# Building a Nanobody Surface for MinC

The target is the probable septum site-determining protein MinC from Megamonas, possibly a single domain of it.

Target sequence: MNELITFKGSNDGLILVITKKANFNQIKEALSKKLASCSNFFEDNTTISLKDDKFSQEEQNILADILKQYQLNLKIVAVDKTATNQHCSAQNPPLIIKRTVRGGEEIFSKGSIVIEGNVNPGAKIIAGGNIDIHGHCRGIVYAGAYGDINSYIIADKLSPLQIRIAHLIARAPDNSENITDNKKSSTPEKAIICDNTIILEPFNREN

Starting nanobody: QVQLQESGGGLVQAGGSLRLSCAASGNISSIIGMGWYRQAPGKEREFVAAIFIGGNTYYADSVKGRFTISRDNAKNTVYLQMNSLKPEDTAVYYCASFPTDYWGQGTQVTVSS

Predicted structure:
């Protein structure tokens, strides 16, 4: 049976290979199962290299945390195979909107969307990938609309009427607007799926 | 625009089975996934199951192993096979489309103890 996750030996240690296309959650689950079935095969603090660098920094961190539970370290090996291969630059870039999205407008992209402005009440942003708002979000935002549960939403101030990521919907309850207004809560926020629930976490744009 | 039509709800004894159907019509080329949500009296609507183009499926923890979502692409119809039903599965079940925000009318499922 072909497994989604396999480890290959090399002169430089072990290499984590993803053998077929899968969404990040499938890779995450497969890695956990693989480690549980073969954790006694590895010495503590063994470094596992990942040659395929198509994971976001957040996804890489999650994989590293999984490996660390088994006292293993993740190393991302950059693959500089395409300095002369210009086909890779033709990927779907994010849609960039350099203005405020007003009420009644709907912005849609199959990929990611970057808004350099506010998203006003009554506006709707739908992205197949991620949504990054450099402003105050008060509209409806829908990331991962094609079922990508690893998509996220970032805003400088995240006060949306509704957040959707893939199949999940989160609405602000009426009393959630009673959250104490705190000047220190002006940091950007990121919405993600965690354990079948949409959660908000602080986000530091300086990185 | 898209229309979603649910069917298959009803009354069933605990431990029984039901199969819900959701047929999509209209501008169906804009639909990339479909799912089921449910709402019990006095509770918020909650996710049950979803299926996306390419066959990826997702389930709420409370139904995993008991419910199966499937799709007939030729009929543009999504099915929810519900086995080992429990009284806490009693709710109005709604079909919804992705990424468009269309919902069916809901179908009542009642599981007697």
């Amino acid at each position: 049976m072909n497994e989604l996750i396999t480890f290959k030996g090399s002169n430089d240690g072990l290499i984590l290979v993803i053998t077929k296309k899968a969404n990040f959650n499938q890779i995450k689950e497969a890695l956990s199962k693989k480690l549980a079935s073969c954790s006694n095969f590895f010495e503590d603090n063994t470094t596992i290299s990942l040659k395929d660098d198509k994971f976001s920094q957040e996804e890489q961190n999650i994989l590293a945390d999984i490996l660390k539970q088994y006292q293993l370290n993740l190393k991302i090996v950059a693959v500089d195979k395409t300095a002369t291969n210009q086909h890779c630059s033709a990927q779907n870039p994010p849609l960039i909107i350099k203005r405020t999205v007003r009420g009644g407008e709907e912005i849609f992209s199959k990929g990611s969307i970057v808004i350099e402005g506010n998203v006003n009440p009554g506006a709707k942003i739908i992205a197949g990938g991620n949504i990054d708002i450099h402003g105050h979000c008060r509209g409806i935002v829908y990331a991962g609309a094609y079922g990508d549960i690893n998509s996220y939403i970032i805003a400088d101030k995240l006060s949306p009427l509704q957040i959707r990521i893939a199949h999940l919907i989160a609405r602000a309850p009426d009393n959630s607007e009673n959250i104490t207004d705190n000047k220190k809560s002006s940091t950007p926020e990121k919405a993600i799926i965690c354990d079948n629930t949409i959660i908000l976490e602080p986000f530091n744009r300086e990185n | 625009q898209v229309q979603l039509q649910e069917s298959g709800g009803g009354l069933v004894q605990a431990g029984g089975s039901l199969r819900l159907s959701c047929a999509a019509s209209g501008n169906i080329s804009s639909i990339i996934g479909m799912g089921w949500y449910r709402q019990a009296p006095g509770k918020e609507r909650e996710f049950v199951a979803a299926i996306f183009i390419g066959g990826n499926t997702y389930y709420a923890d409370s139904v995993k192993g008991r419910f199966t979502i499937s799709r007939d692409n030729a009929k543009n119809t999504v099915y929810l096979q519900m086995n080992s039903l429990k009284p806490e599965d009693t709710a109005v079940y709604y079909c919804a489309s992705f990424p468009t925000d269309y919902w069916g009318q809901g179908t009542q499922v009642t599981v007697s103890s």

Every structure and binding effect described here is computed, not measured, so even the plausible ones remain predictions.

## The tip of CDR3 and the middle of CDR2

The first candidate carries P99F, made on the starting nanobody, which serves as the first template (the best design so far). The prediction attached to P99F is that it seems to hurt binding. Residues are numbered sequentially along each chain, which places position 99 in CDR3, the third of the binder's variable loops. In the template, the binder's Pro99 rests against Ala145, a small residue in one of the target's loops. Phe99 is much larger and flat, and the model does not settle on a dependable position for it, so its new contacts cannot be described. One inference is that the spot beside Ala145 suits a compact side chain better than a bulky one. The template stays as it was.

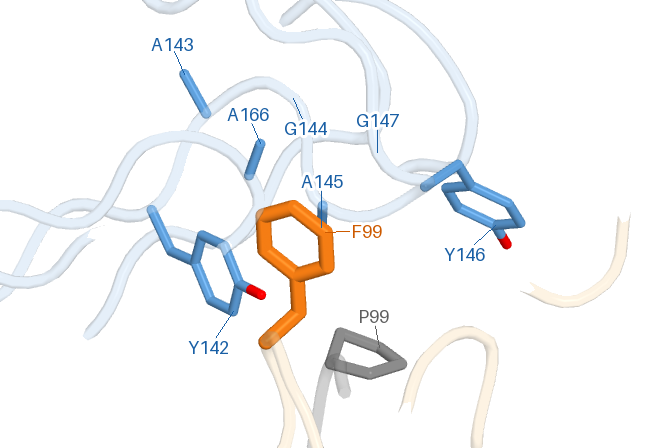
Close-up of P99F on the earlier design's pose, with the old side chain in gray, the new one in orange and target residues including Ala145 and Tyr146 in blue. Throughout, dashed lines are the polar contacts of just the one model drawn; the discussion ignores those that don't recur across predictions.

The next candidate brings F52W, in CDR2. Against the target, the F52W variant is predicted to perform better than the template. The binder's Phe52 already lies against the target's Tyr146, Gly147 and His167, all in loops. Trp52 keeps those three neighbors and also reaches Ala145 and Ala166. Both residues are aromatic, but tryptophan has the larger ring system, so the likely reason for the gain is that it covers more of this mixed surface of rings and small residues. F52W is carried forward into the template.

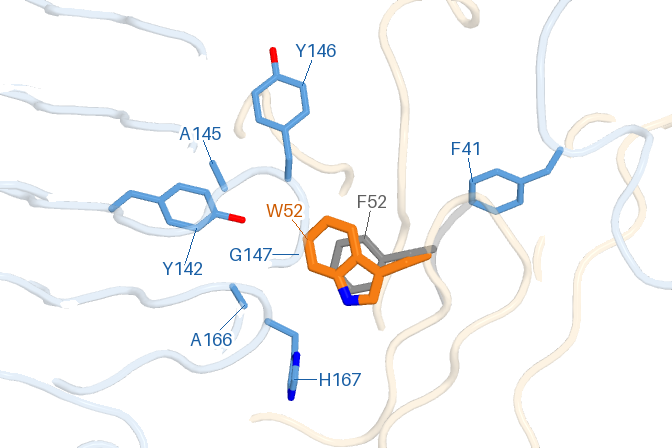
Close-up of F52W, with target residues including Ala145, Tyr146, Ala166 and His167.

## CDR3 beside His167

F98Y comes next, one position before Pro99 in CDR3. Swapping in F98Y is expected to leave the nanobody a stronger binder of the target. The contacts say little about why: Phe98 packs against the target's His167, and Tyr98 does the same. What changes is a single hydroxyl group, which lets the ring keep its flat, greasy face while adding a polar edge. That edge may suit the polar surroundings near His167, though no new hydrogen bond appears to confirm it. F98Y joins F52W in the template.

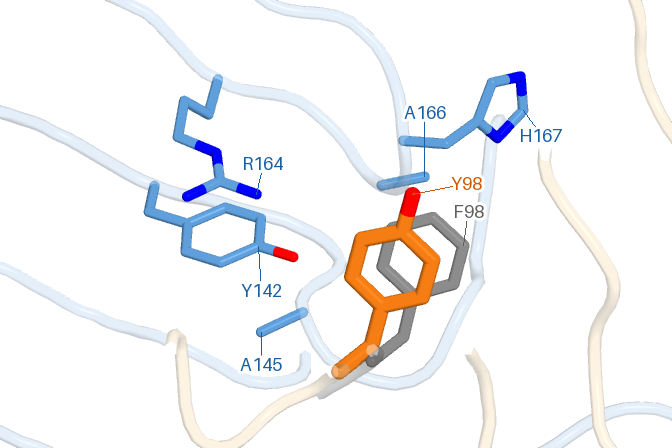
Close-up of F98Y, with target residues including Arg164, Ala166 and His167.

Y98L tests the same position with a side chain that is greasy but not aromatic. Checked in silico, Y98L looks like a binder downgrade. Leu98 still touches the target's His167, so the contact survives in name. Its quality probably does not: leucine has neither a flat ring to lay against histidine's ring nor a hydroxyl group. The template keeps Tyr98.

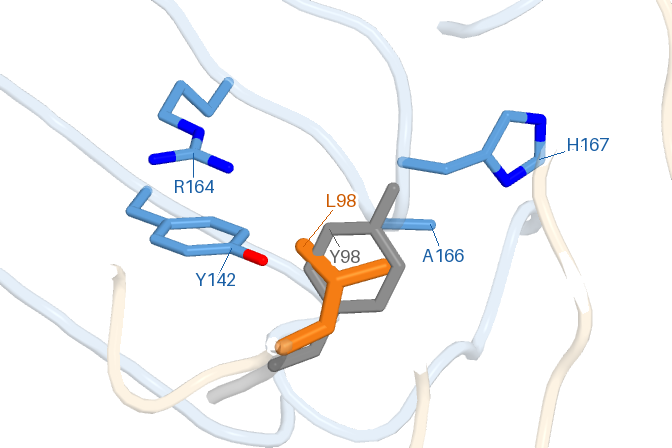
Close-up of Y98L, with target residues including Tyr142, Arg164 and His167.

## Along CDR2

I51T moves back to CDR2, to a residue just before Trp52. By prediction, I51T makes for a worse binder of the target. Neither Ile51 nor Thr51 has a steady contact with the target, so any effect must be indirect. One does show up nearby: the binder's Tyr59 loses a hydrogen bond between its backbone and the target's Asn196. Threonine is smaller and more polar than isoleucine, and it may support the loop less well from within. The substitution is not kept.

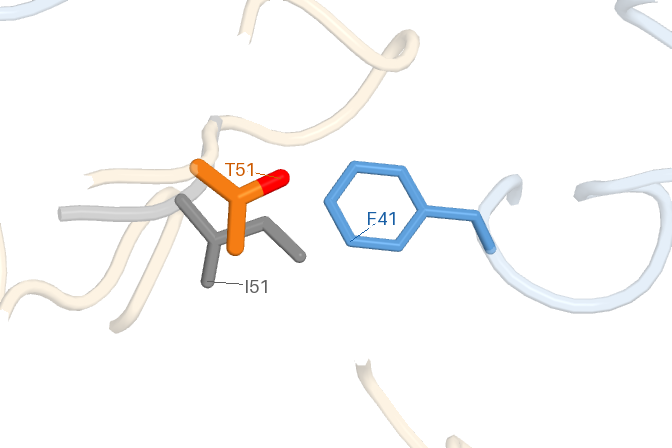
Close-up of I51T, with the target's Phe41.

I53L sits on the other side of Trp52. In the modelled complex, the I53L variant binds about as favorably as the template. Ile53 packs against Leu14, on a strand of the target. Leu53 holds that contact and adds Phe41, at the end of a target helix, while the binder's Asp61 loses its hydrogen bond to Asn196. A greasy gain and a polar loss may roughly cancel, which would fit the even result. With no clear advantage, the template is unchanged.

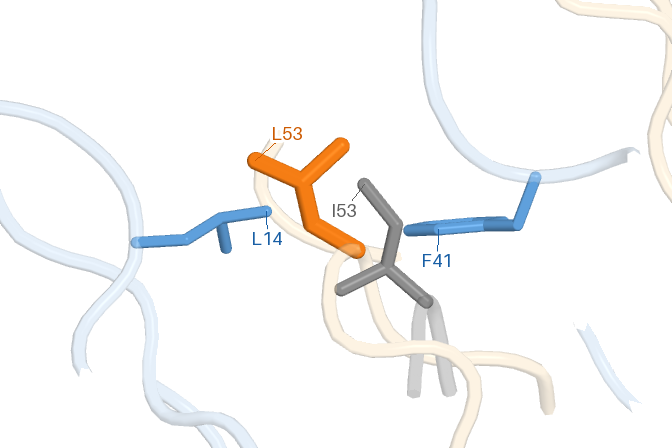
Close-up of I53L, with the target's Leu14 and Phe41.

Y58I changes a tyrosine near the end of CDR2. The prediction attached to Y58I is that it seems to hurt binding badly. The binder's Tyr58 lies across two loop residues of the target, Ile149 and His167. Ile58 keeps only His167. The whole pose shifts as well, and three other binder residues lose contacts: Glu44 with Arg171, Phe47 with Leu168 and Ala50 with His167. Isoleucine is greasy enough for this neighborhood but lacks tyrosine's reach and aromatic ring, which may be why the surrounding interface does not hold together. Tyr58 stays in the template.

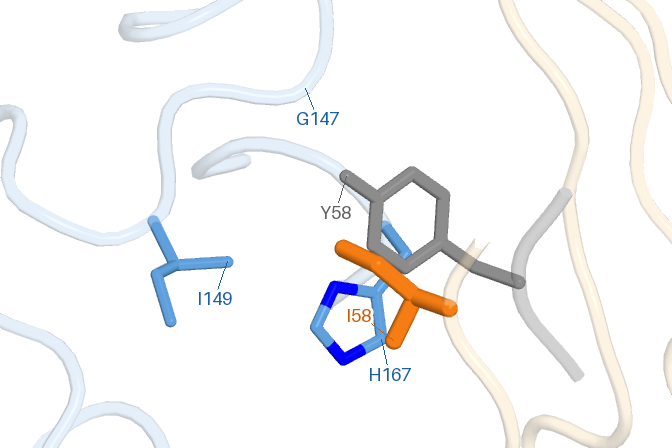
Close-up of Y58I, with the target's Gly147, Ile149 and His167.

I51M returns to the position where threonine was tried. Against the target, the I51M variant is predicted to perform on par with the template. Met51, like Ile51, makes no steady contact of its own. Elsewhere, the binder's Ile31 now packs against the target's Phe41, and the side chain of Arg71 forms a hydrogen bond to the backbone of Ser37. Those additions bring no visible benefit, and the contacts do not explain why. Methionine does remain greasy and fairly large, as isoleucine is, which may be what this position requires. The template again stays the same.

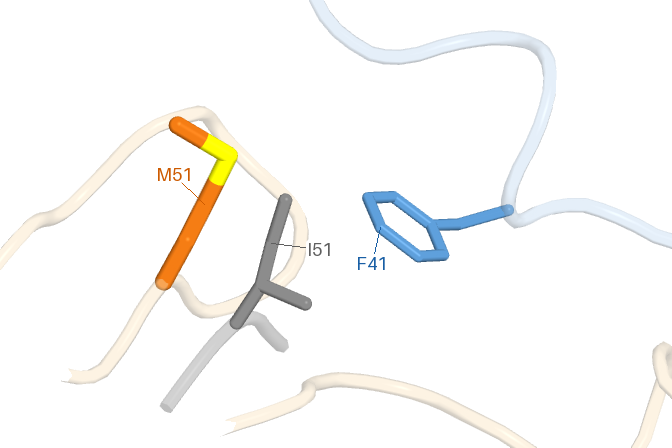
Close-up of I51M, with the target's Phe41.

## CDR1 and its neighbors

I32F is in CDR1, the first variable loop. Swapping in I32F is expected to leave the nanobody a stronger binder of the target. Ile32 packs against the target's Tyr146. Phe32 keeps that partner and extends to Leu14, while the binder's Glu44 gives up its contact with Arg171. The likely benefit is a larger, aromatic side chain filling space between two greasy target residues, enough to outweigh the loss at the edge. I32F is carried forward, so the template now holds I32F/F52W/F98Y.

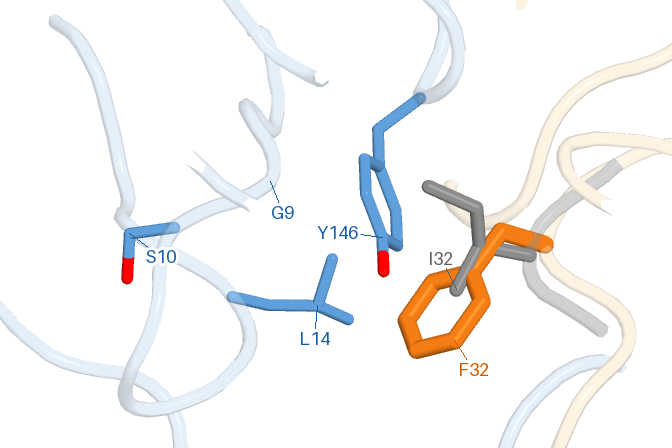
Close-up of I32F, with target residues including Leu14 and Tyr146.

Y98R puts a positive charge into CDR3. Checked in silico, Y98R looks like a severe binder downgrade. Arg98 leaves the target's His167 and instead packs against and hydrogen-bonds to Tyr142, on a strand. These are real interactions on paper, but the pose shifts, and the new side chain ends up near the target's Arg164. Two positive charges repel each other, which is a probable part of the cost. Tyr98 remains.

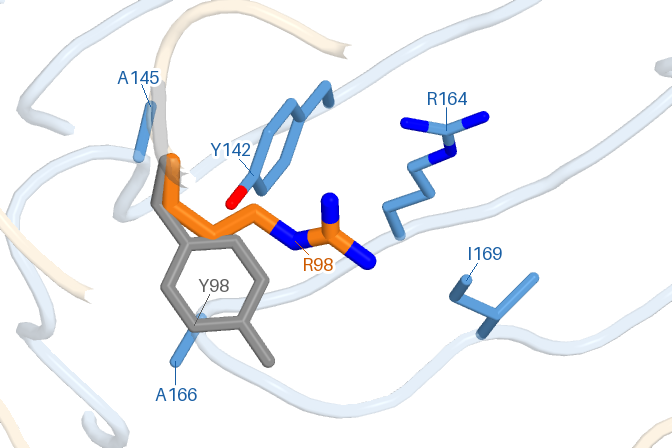
Close-up of Y98R, with target residues including Tyr142 and Arg164.

Y58N offers a small polar side chain where isoleucine was tried before. By prediction, Y58N makes for a worse binder of the target. Asn58 still meets His167 but, like Ile58, no longer reaches Ile149. Other binder contacts go too: Ala50 with His167, Trp52 with Ala145, and the backbone hydrogen bond from Tyr59 to Asn196. Asparagine can form hydrogen bonds, but it is short and has no ring, so it probably cannot cover the surface that tyrosine does. The template keeps Tyr58.

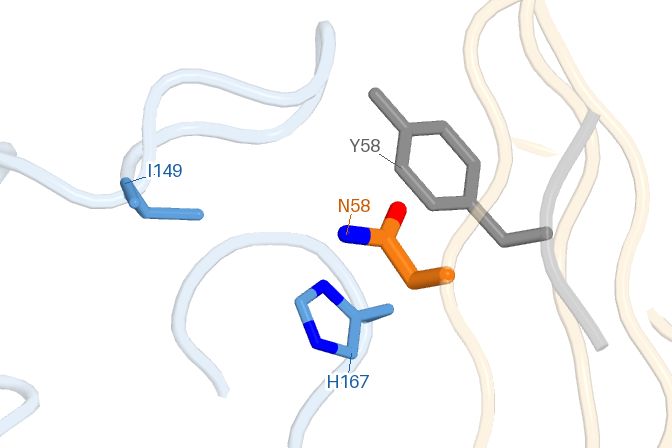
Close-up of Y58N, with the target's Ile149 and His167.

F32L revisits CDR1. In the modelled complex, the F32L variant binds far less favorably than the template. Leu32 still packs against the target's Tyr146 but loses Leu14, the neighbor that Phe32 had gained. Leucine is greasy, yet it is smaller than phenylalanine and not aromatic, so it may leave part of the space between those residues unfilled. The size of the predicted drop is more than one lost contact readily explains. Phe32 stays.

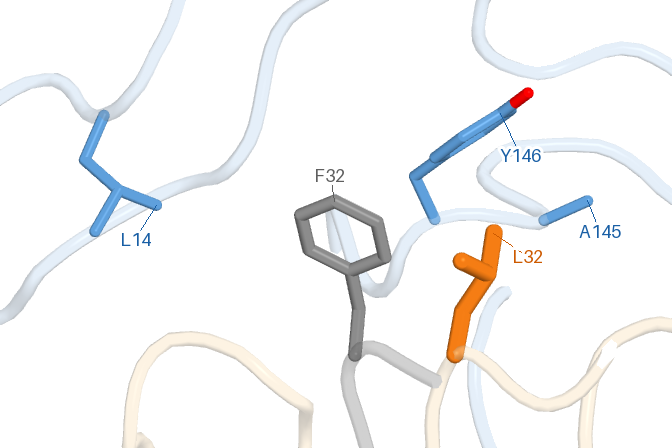
Close-up of F32L, with the target's Leu14, Ala145 and Tyr146.

## Back to CDR3 and the CDR2 turn

Y98I tries a branched, greasy side chain at the CDR3 position. The prediction attached to Y98I is that it seems to hurt binding badly. Tyr98 packs against the target's His167, whereas Ile98 has no reliably modelled placement, so what replaces that contact is unknown. As with leucine, the ring and the hydroxyl are both gone, and their absence is the simplest inference for the loss. The template is unchanged.

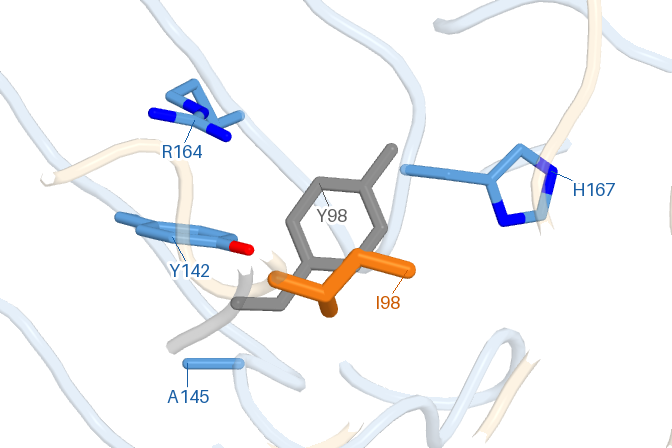
Close-up of Y98I on the earlier design's pose, with target residues including Arg164 and His167.

G54W replaces the smallest residue in CDR2 with the largest. Against the target, the G54W variant is predicted to perform worse than the template. This is surprising from the contacts alone. Gly54 offers a backbone hydrogen bond to Lys34, on a target helix, and Trp54 keeps it. The new side chain also packs against Phe7, Leu14, Lys34 and Phe42 and hydrogen-bonds to the backbone of Tyr146, while the binder's Ile53 picks up Cys38. None of this explains a loss. So much added bulk may carry a cost that a contact list does not show. Gly54 stays.

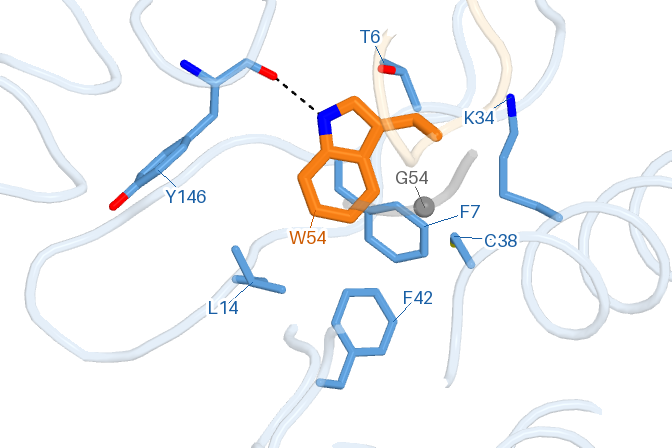
Close-up of G54W, with target residues including Phe7, Leu14, Lys34 and Phe42.

I53M revisits the neighboring position. Swapping in I53M is expected to leave the nanobody an equally good binder of the target. Ile53 in the current template packs against Leu14, Phe41 and Phe42, and Met53 touches the same three. Both side chains are greasy and of similar size, so the even result fits. The template is not altered.

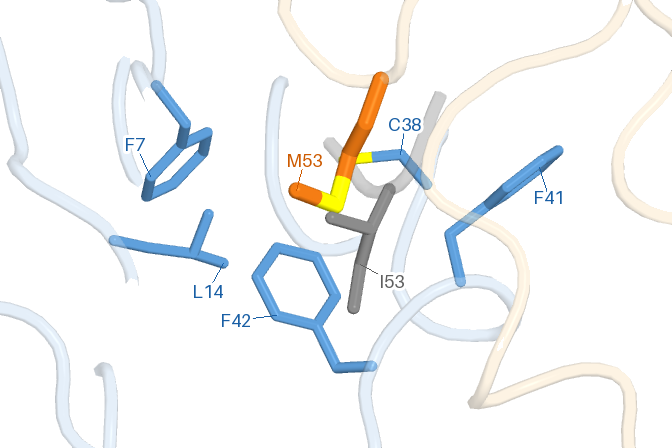
Close-up of I53M, with target residues including Leu14, Phe41 and Phe42.

## The assembled interface

The best design is therefore I32F/F52W/F98Y, predicted to be a far stronger binder than the starting nanobody, in a pose modelled with moderate confidence.

Final nanobody: QVQLQESGGGLVQAGGSLRLSCAASGNISSIFGMGWYRQAPGKEREFVAAIWIGGNTYYADSVKGRFTISRDNAKNTVYLQMNSLKPEDTAVYYCASYPTDYWGQGTQVTVSS

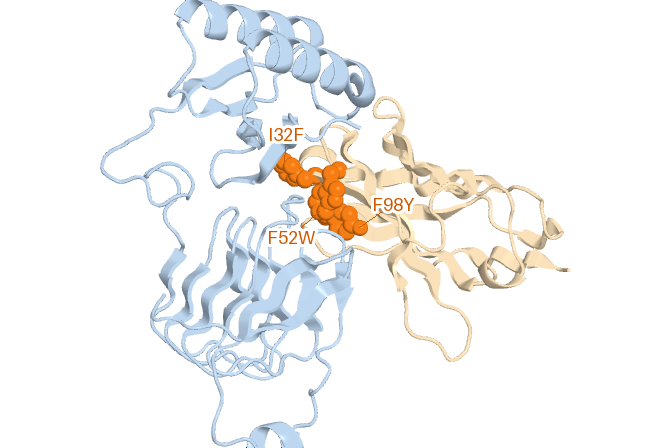
The whole final complex, with the target in pale blue, the binder in pale orange and the side chains that differ from the start as orange spheres.

## What this target wants from a binder

The predictions favor a nanobody that lays aromatic side chains over the target's loops around Tyr146 and His167. At position 98, tyrosine is preferred over phenylalanine, and both leucine and isoleucine fare worse than tyrosine, so the ring and its hydroxyl both seem to matter. Arginine should be avoided there, with Arg164 close by. At position 58, tyrosine is again favored: neither a greasy isoleucine nor a polar asparagine replaces it.

Position 32 favors phenylalanine, which bridges the target's Leu14 and Tyr146, over isoleucine or leucine. Position 52 favors tryptophan over phenylalanine, the only comparison made there.

Position 53 looks tolerant, provided the side chain stays greasy: isoleucine, leucine and methionine are predicted to be equivalent against the patch around Leu14 and Phe41. Position 51 accepts isoleucine or methionine but not threonine, although it has no steady contact with the target.

Bulk is not a benefit everywhere. Proline at 99 and glycine at 54 are each favored over the one large aromatic tried in their place, and at 54 that holds despite many added contacts. Finally, some polar anchors were never varied, so their importance is only inferred: the binder's Asp101 forms a salt bridge with the target's Lys124 and Arg164, and Asp61 hydrogen-bonds to Asn196. Keeping them is the cautious choice.